# Designing a minibinder for an OmpR/PhoB-type domain protein

The target is an OmpR/PhoB-type domain-containing protein from Enterobacterales.

Target sequence: MDKTIFGYYIEPDVYFDINKRMLVNVDKNIRSHSYSPVTLRETMFHLLVYLLENAKGNIISNSDILLNVWDNYGLSSSNQRLWQVMNALKIKLNSVGVTEDFIMRVESKGYYVRENLVNILYTNKKSSFAGNHSDADQVIY

Starting binder: PNLEGYSEEEKKVIRMLDRIAKMVANGVSREEVVKEFKAIMREASGDEPLDPVVSRFILNNPDVFAFILGQ

Nothing here has been measured: every structure and outcome is a computed prediction.

1. D51E/L69A is predicted to reduce affinity sharply, so the starting design stays. Binder Asp51 originally touches target Asn119 and hydrogen-bonds to the Ile120 backbone, while binder Leu69 rests against target Tyr15 and Val24. The mutant cannot be placed reliably. Shrinking leucine may sacrifice hydrophobic contact, but either replacement could be responsible.

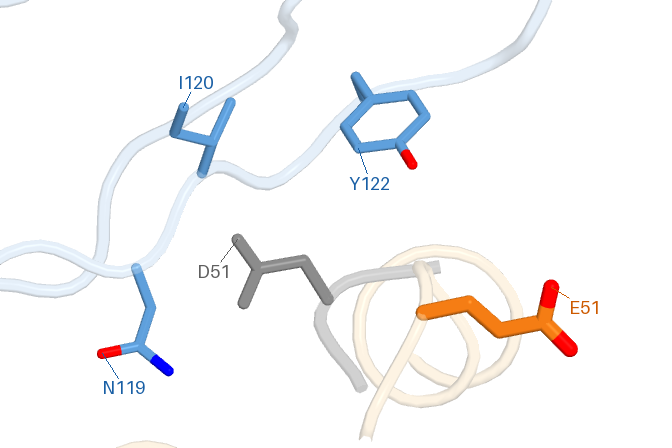
D51E overlaid on the earlier pose, with the old side chain gray, the new one orange, and target Asn119, Ile120 and Tyr122 blue. Only one of the repeated predictions is pictured each time, with dashes for its possible hydrogen bonds; the text counts only contacts that most of the models share.

2. If the binder undergoes E31I/S55K/L59Y, the complex is expected to form far less readily. Binder Ser55 normally hydrogen-bonds to the target's Tyr122 backbone and joins Leu59 against target Phe6; binder Glu31 is peripheral. No dependable pose emerges, perhaps because lysine and tyrosine crowd this patch.

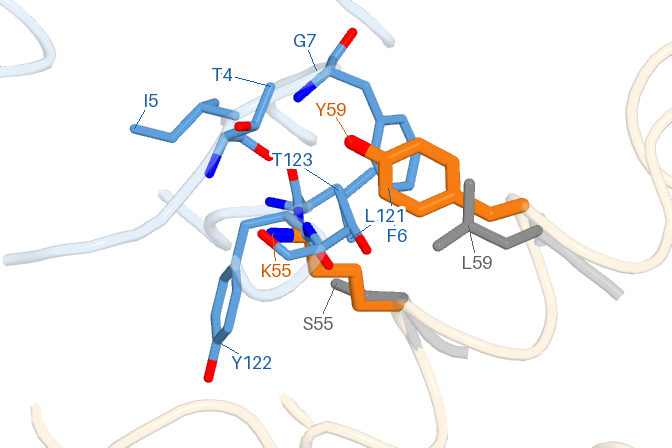
S55K/L59Y on the earlier pose, near target Phe6, Leu121, Tyr122 and Thr123.

3. Carrying V34R/F37I/S45L, the binder is predicted to bind far less readily, with no clear placement. Its Val34 had touched target Val26 and Ile30, its Phe37 target Tyr9, and its Ser45 target Glu11 and Asn116. Charged arginine may be poorly suited to valine's greasy neighbours.

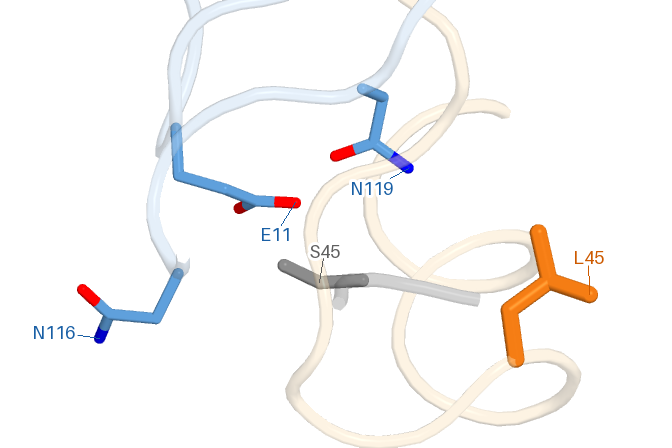
S45L on the earlier pose, near target Glu11, Asn116 and Asn119.

4. With K38F/M41W/P52I in place, the modelled binder falls far behind the best design so far, and its position becomes uncertain. Phenylalanine cannot reproduce Lys38's salt bridges to target Asp13 and Asp27. The other replacements alter side chains that met target Tyr9, Asn119 and Tyr122, so they may also contribute.

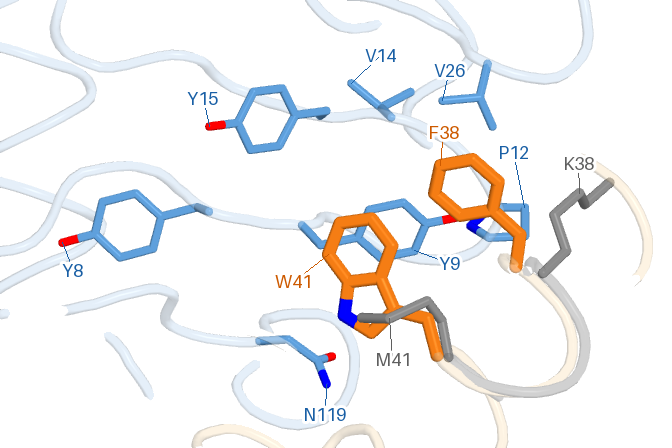
K38F/M41W on the earlier pose, near target Tyr9, Val26 and Asn119.

5. Mutant S7T/M41L/S45K is predicted to bind more loosely than the best design so far. Binder Lys45 gains a salt bridge to target Glu11, Leu41 keeps target Tyr9, and Thr7 makes no lasting contact. However, the pose shifts and binder Phe37 and Lys38 lose packing, which may outweigh the new charge pair.

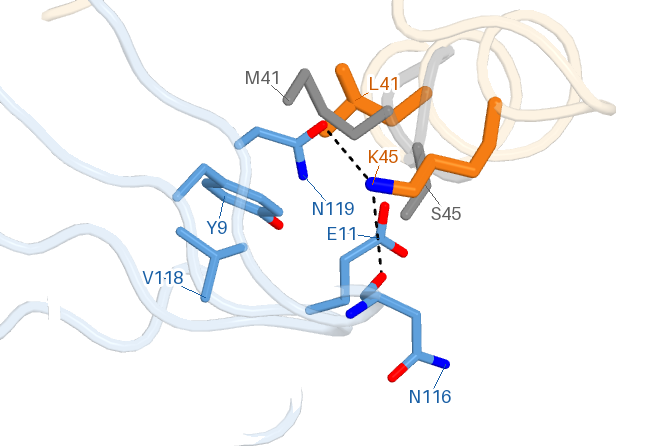
M41L/S45K beside target Tyr9, Glu11, Asn116 and Asn119.

6. For R30V/I58L, predicted binding is far down, with no trustworthy pose. Binder Arg30 had hydrogen-bonded to the target's Val26 backbone, which a valine side chain cannot do. Binder Ile58 had nestled against target Phe6 and Leu121, where leucine's different branching may fit less well.

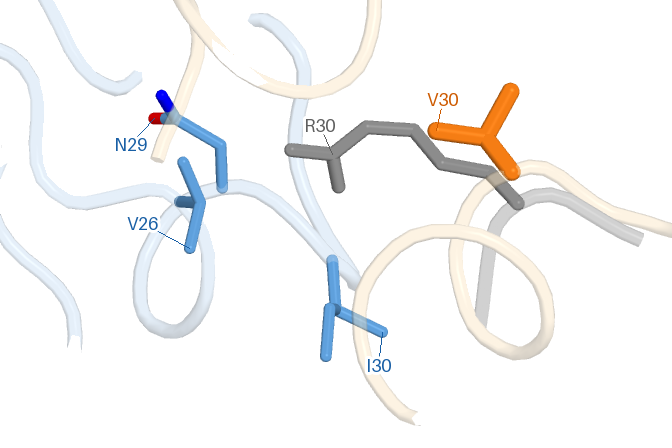
R30V on the earlier pose, near target Val26, Asn29 and Ile30.

7. A44S/P52Q is predicted to enhance affinity greatly, and both replacements carry forward. Binder Ala44 only grazed target Asn119, whereas serine, with its added hydroxyl, hydrogen-bonds to it. Gln52 keeps proline's contact with target Tyr122, and binder Glu48 gains a salt bridge to target Lys3. These polar gains plausibly outweigh packing lost at binder Ser45 and Val54.

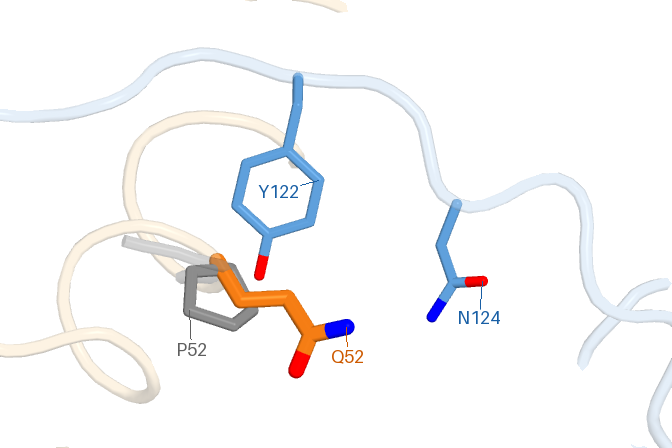
P52Q near target Tyr122 and Asn124, with the old binder overlaid on the new pose.

8. If the binder undergoes M41L/S45K/L59R, the complex is expected to form about as readily, and the replacements are not kept. Binder Lys45 again pairs with target Glu11, but Arg59 gives up target Phe6. The binder also loses Phe37's contact with target Tyr9 and Ser44's hydrogen bond, so gains and losses seem to cancel.

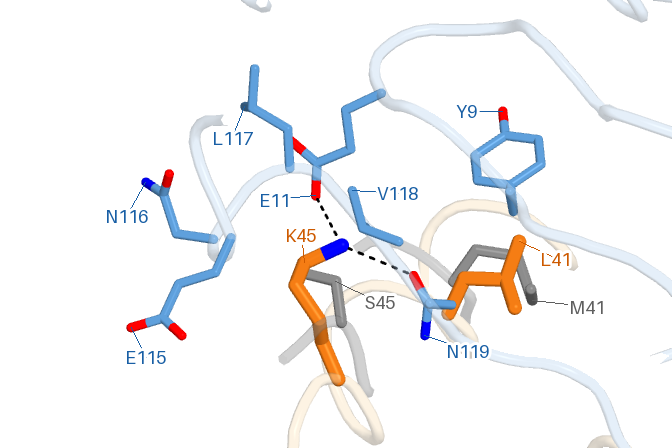
M41L/S45K among target Tyr9, Glu11, Val118 and Asn119.

9. Carrying D18E/R42N/I68M, the binder is predicted to bind much less readily. Its position 42 loses a backbone hydrogen bond to target Glu11, and Met68 only skims target Val26, where isoleucine had packed. Binder position 18 stays out of steady contact. The pose shifts and the Ser44 hydrogen bond disappears too, suggesting a wider disruption.

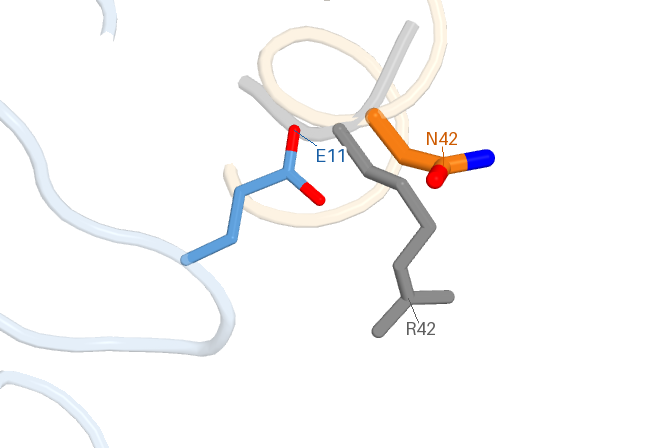
R42N beside target Glu11.

10. With S44E/F57Y/I58L in place, the modelled binder underperforms the best design so far. Its Glu44 touches target Asn119 without hydrogen-bonding, Tyr57 leaves target Ile140, and Leu58 loses target Phe6 while only brushing Leu121. Both mutants containing I58L fare worse, hinting that shape matters here as well as hydrophobicity.

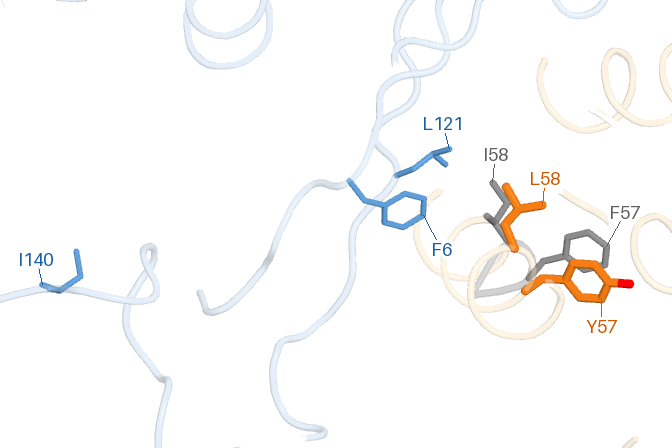
F57Y/I58L near target Phe6, Leu121 and Ile140.

11. K38F/S44N/E48G is predicted to reduce affinity severely, leaving no convincing pose. Binder Lys38 had paired with target Asp13 and Asp27, and binder Glu48 with target Lys3. Removing both charges while altering the hydrogen-bond partner of target Asn119 probably strips away interactions that orient the binder.

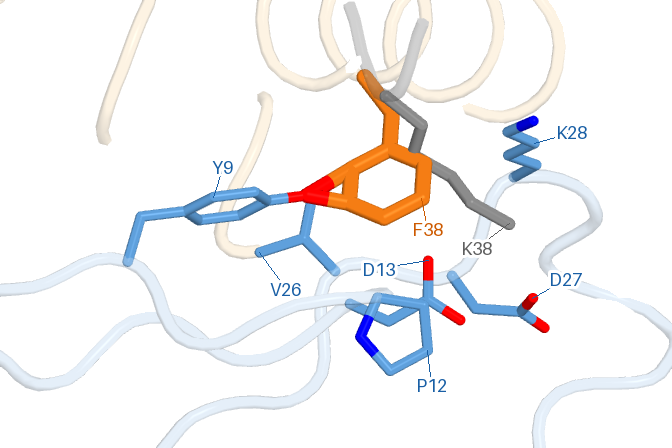
K38F near target Asp13, Val26 and Asp27.

12. If the binder undergoes R30E/K38I/S55L, the complex is expected to form far less readily. Binder Arg30 sits near the similarly charged target Lys28, so reversing its charge looks attractive. Yet no reliable pose results: any benefit may be swamped by losing Lys38's salt bridges and enlarging Ser55 against the target backbone.

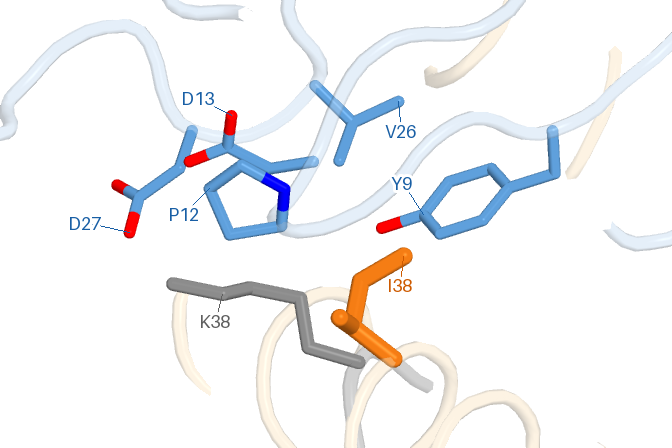
K38I on the earlier pose, near target Asp13, Val26 and Asp27.

13. Carrying S55V/I68Y, the binder is predicted to bind much less readily, and its placement is unresolved. Its Ser55 had hydrogen-bonded to the backbone of target Ile120 and Tyr122, and valine has no hydroxyl to offer. Tyrosine may also be too bulky for Ile68's spot against target Val26.

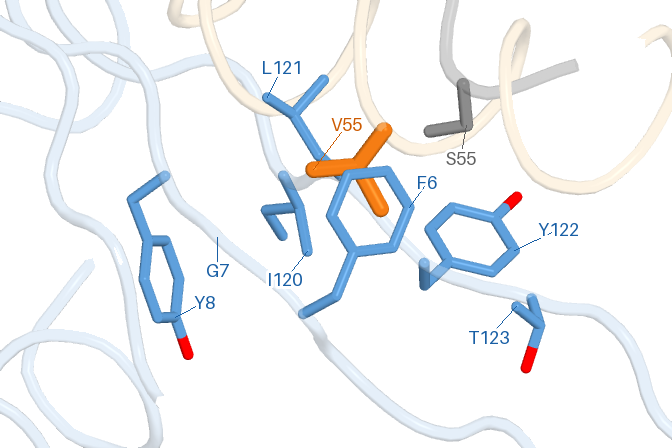
S55V on the earlier pose, near target Phe6, Ile120, Leu121 and Tyr122.

14. With M41Y/R42Y/S44A in place, the modelled binder trails the best design so far by a wide margin and lacks a credible pose. Alanine removes the hydroxyl facing target Asn119, while the tyrosines may crowd target Tyr9 and Glu11, former partners of binder Met41 and Arg42.

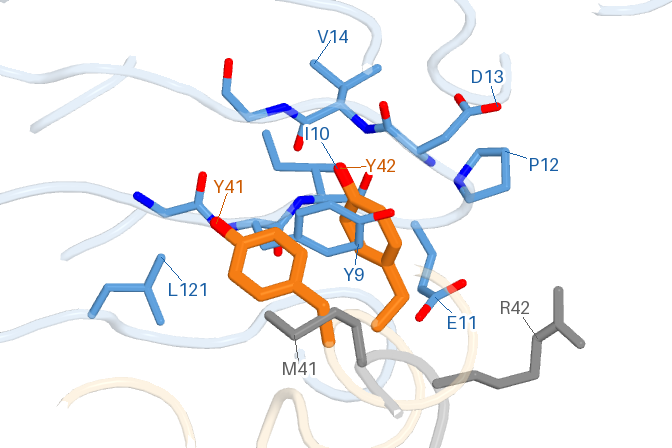
M41Y/R42Y on the earlier pose, near target Tyr9, Glu11 and Asp13.

15. Mutant A21F/F37W/M41W is predicted to bind far more loosely, with no settled arrangement. Binder Phe37 and Met41 both lean on target Tyr9, where two tryptophans may not fit. Binder Ala21 has no lasting target contact, so any effect there could be indirect.

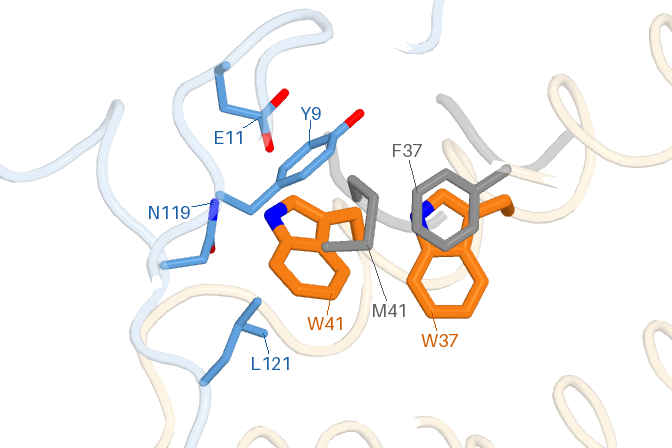
F37W/M41W near target Tyr9, Glu11, Asn119 and Leu121.

16. For R56P/F65Y, predicted binding is sharply down and the pose is doubtful. Binder Arg56 hardly reaches target Tyr141, but proline could distort the third helix, which carries much of the interface. F65Y also adds a polar hydroxyl to the ring that meets target Tyr15.

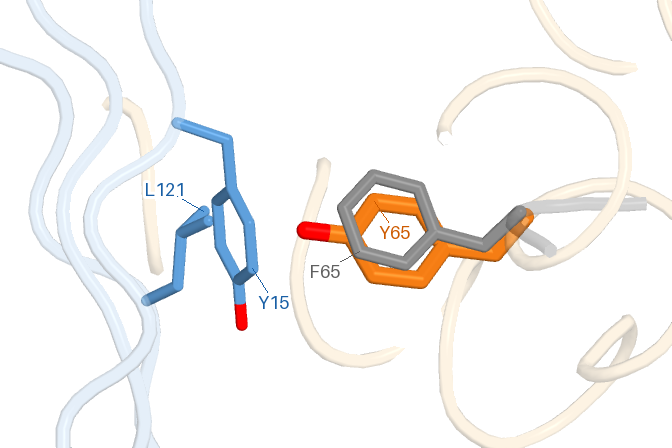
F65Y on the earlier pose, near target Tyr15 and Leu121.

17. D18M/E48F/L69W is predicted to reduce affinity greatly, with no dependable placement. Binder Asp18 has no steady partner at this stage, but replacing Glu48 removes the salt bridge to target Lys3. Tryptophan may also overfill Leu69's place against target Tyr15.

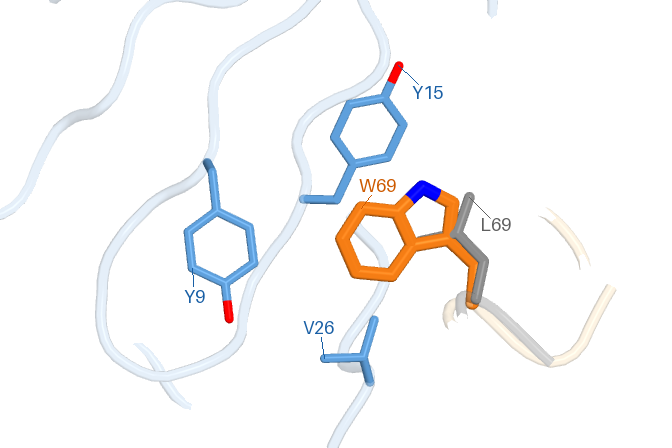
L69W near target Tyr9, Tyr15 and Val26.

18. If the binder undergoes K12E/I20V/D51L, the complex is expected to form more readily, and all three replacements carry forward. Binder Leu51 still touches target Asn119 but forfeits aspartate's hydrogen bonds, and Ser44's bond disappears too. New hydrogen bonds link binder Gly46 to target Asn119 and binder Glu48 to target Tyr122. Binder positions 12 and 20 remain without steady contacts, and this mixed exchange does not fully explain the gain.

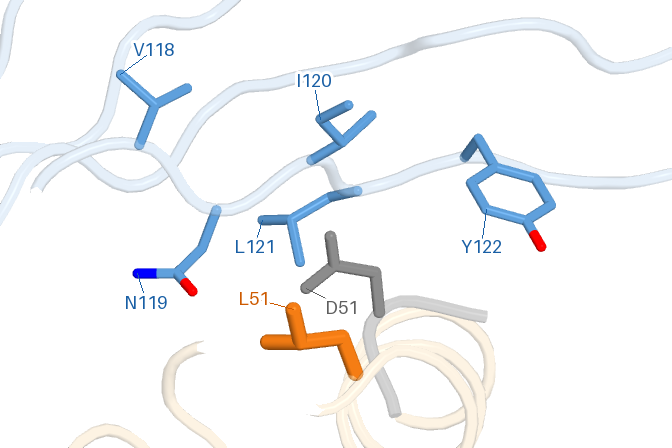
D51L beside target Asn119, Ile120 and Tyr122.

19. Carrying Y6W/I14W/S55D, the binder is predicted to bind far less readily. Its Tyr6 and Ile14 had touched target Tyr141, and neither tryptophan does so steadily. Binder Asp55 retains the hydrogen bond to the target's Tyr122 backbone, but binder Glu48 and Gln52 lose hold of that residue. Either patch could account for the drop.

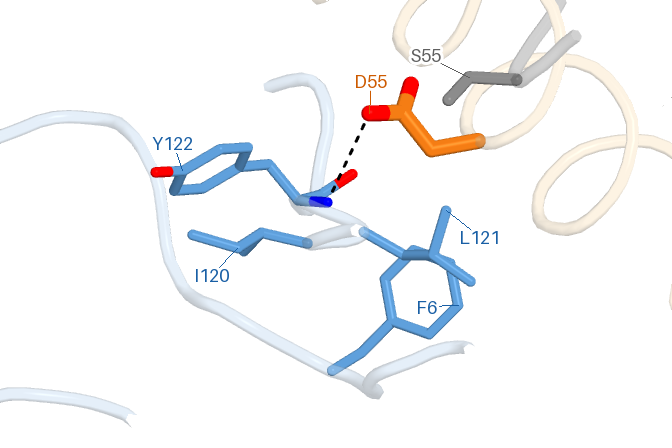
S55D beside target Phe6, Ile120, Leu121 and Tyr122.

The best design overall is mutant 18, which carries K12E/I20V/A44S/D51L/P52Q. It has a confidently modelled interface and is predicted to be far better than the start.

Final binder: PNLEGYSEEEKEVIRMLDRVAKMVANGVSREEVVKEFKAIMRESSGDEPLLQVVSRFILNNPDVFAFILGQ

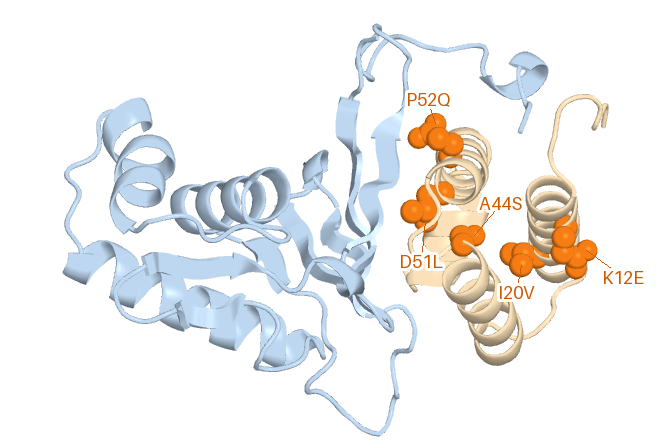
The final complex, with the target pale blue, the binder pale orange and side chains that differ from the start as orange spheres.

What does this target want? Every mutant combines replacements, so single-position lessons are inferences. The predictions favor closely fitting hydrophobic side chains on the binder: Val34 and Ile68 against target Val26, Met41 against target Tyr9, Ile58 and Leu59 against target Phe6, and Phe65 and Leu69 against target Tyr15. Binder Tyr6, Ile14 and the third helix also gather around target Tyr141.

They also favor well-placed polar groups on the binder: positive Lys38 for target Asp13 and Asp27, negative Glu48 for target Lys3, Arg30 reaching the target's Val26 backbone, and small Ser55 beside its Tyr122 backbone. Binder Ser44 and Gln52 are favored as a pair, and position 51 accepts leucine. The predictions argue against removing the charges at binder positions 38 and 48, enlarging Ser55, putting proline within the third helix, or introducing larger aromatic rings against target Tyr9, Tyr15 and Tyr141.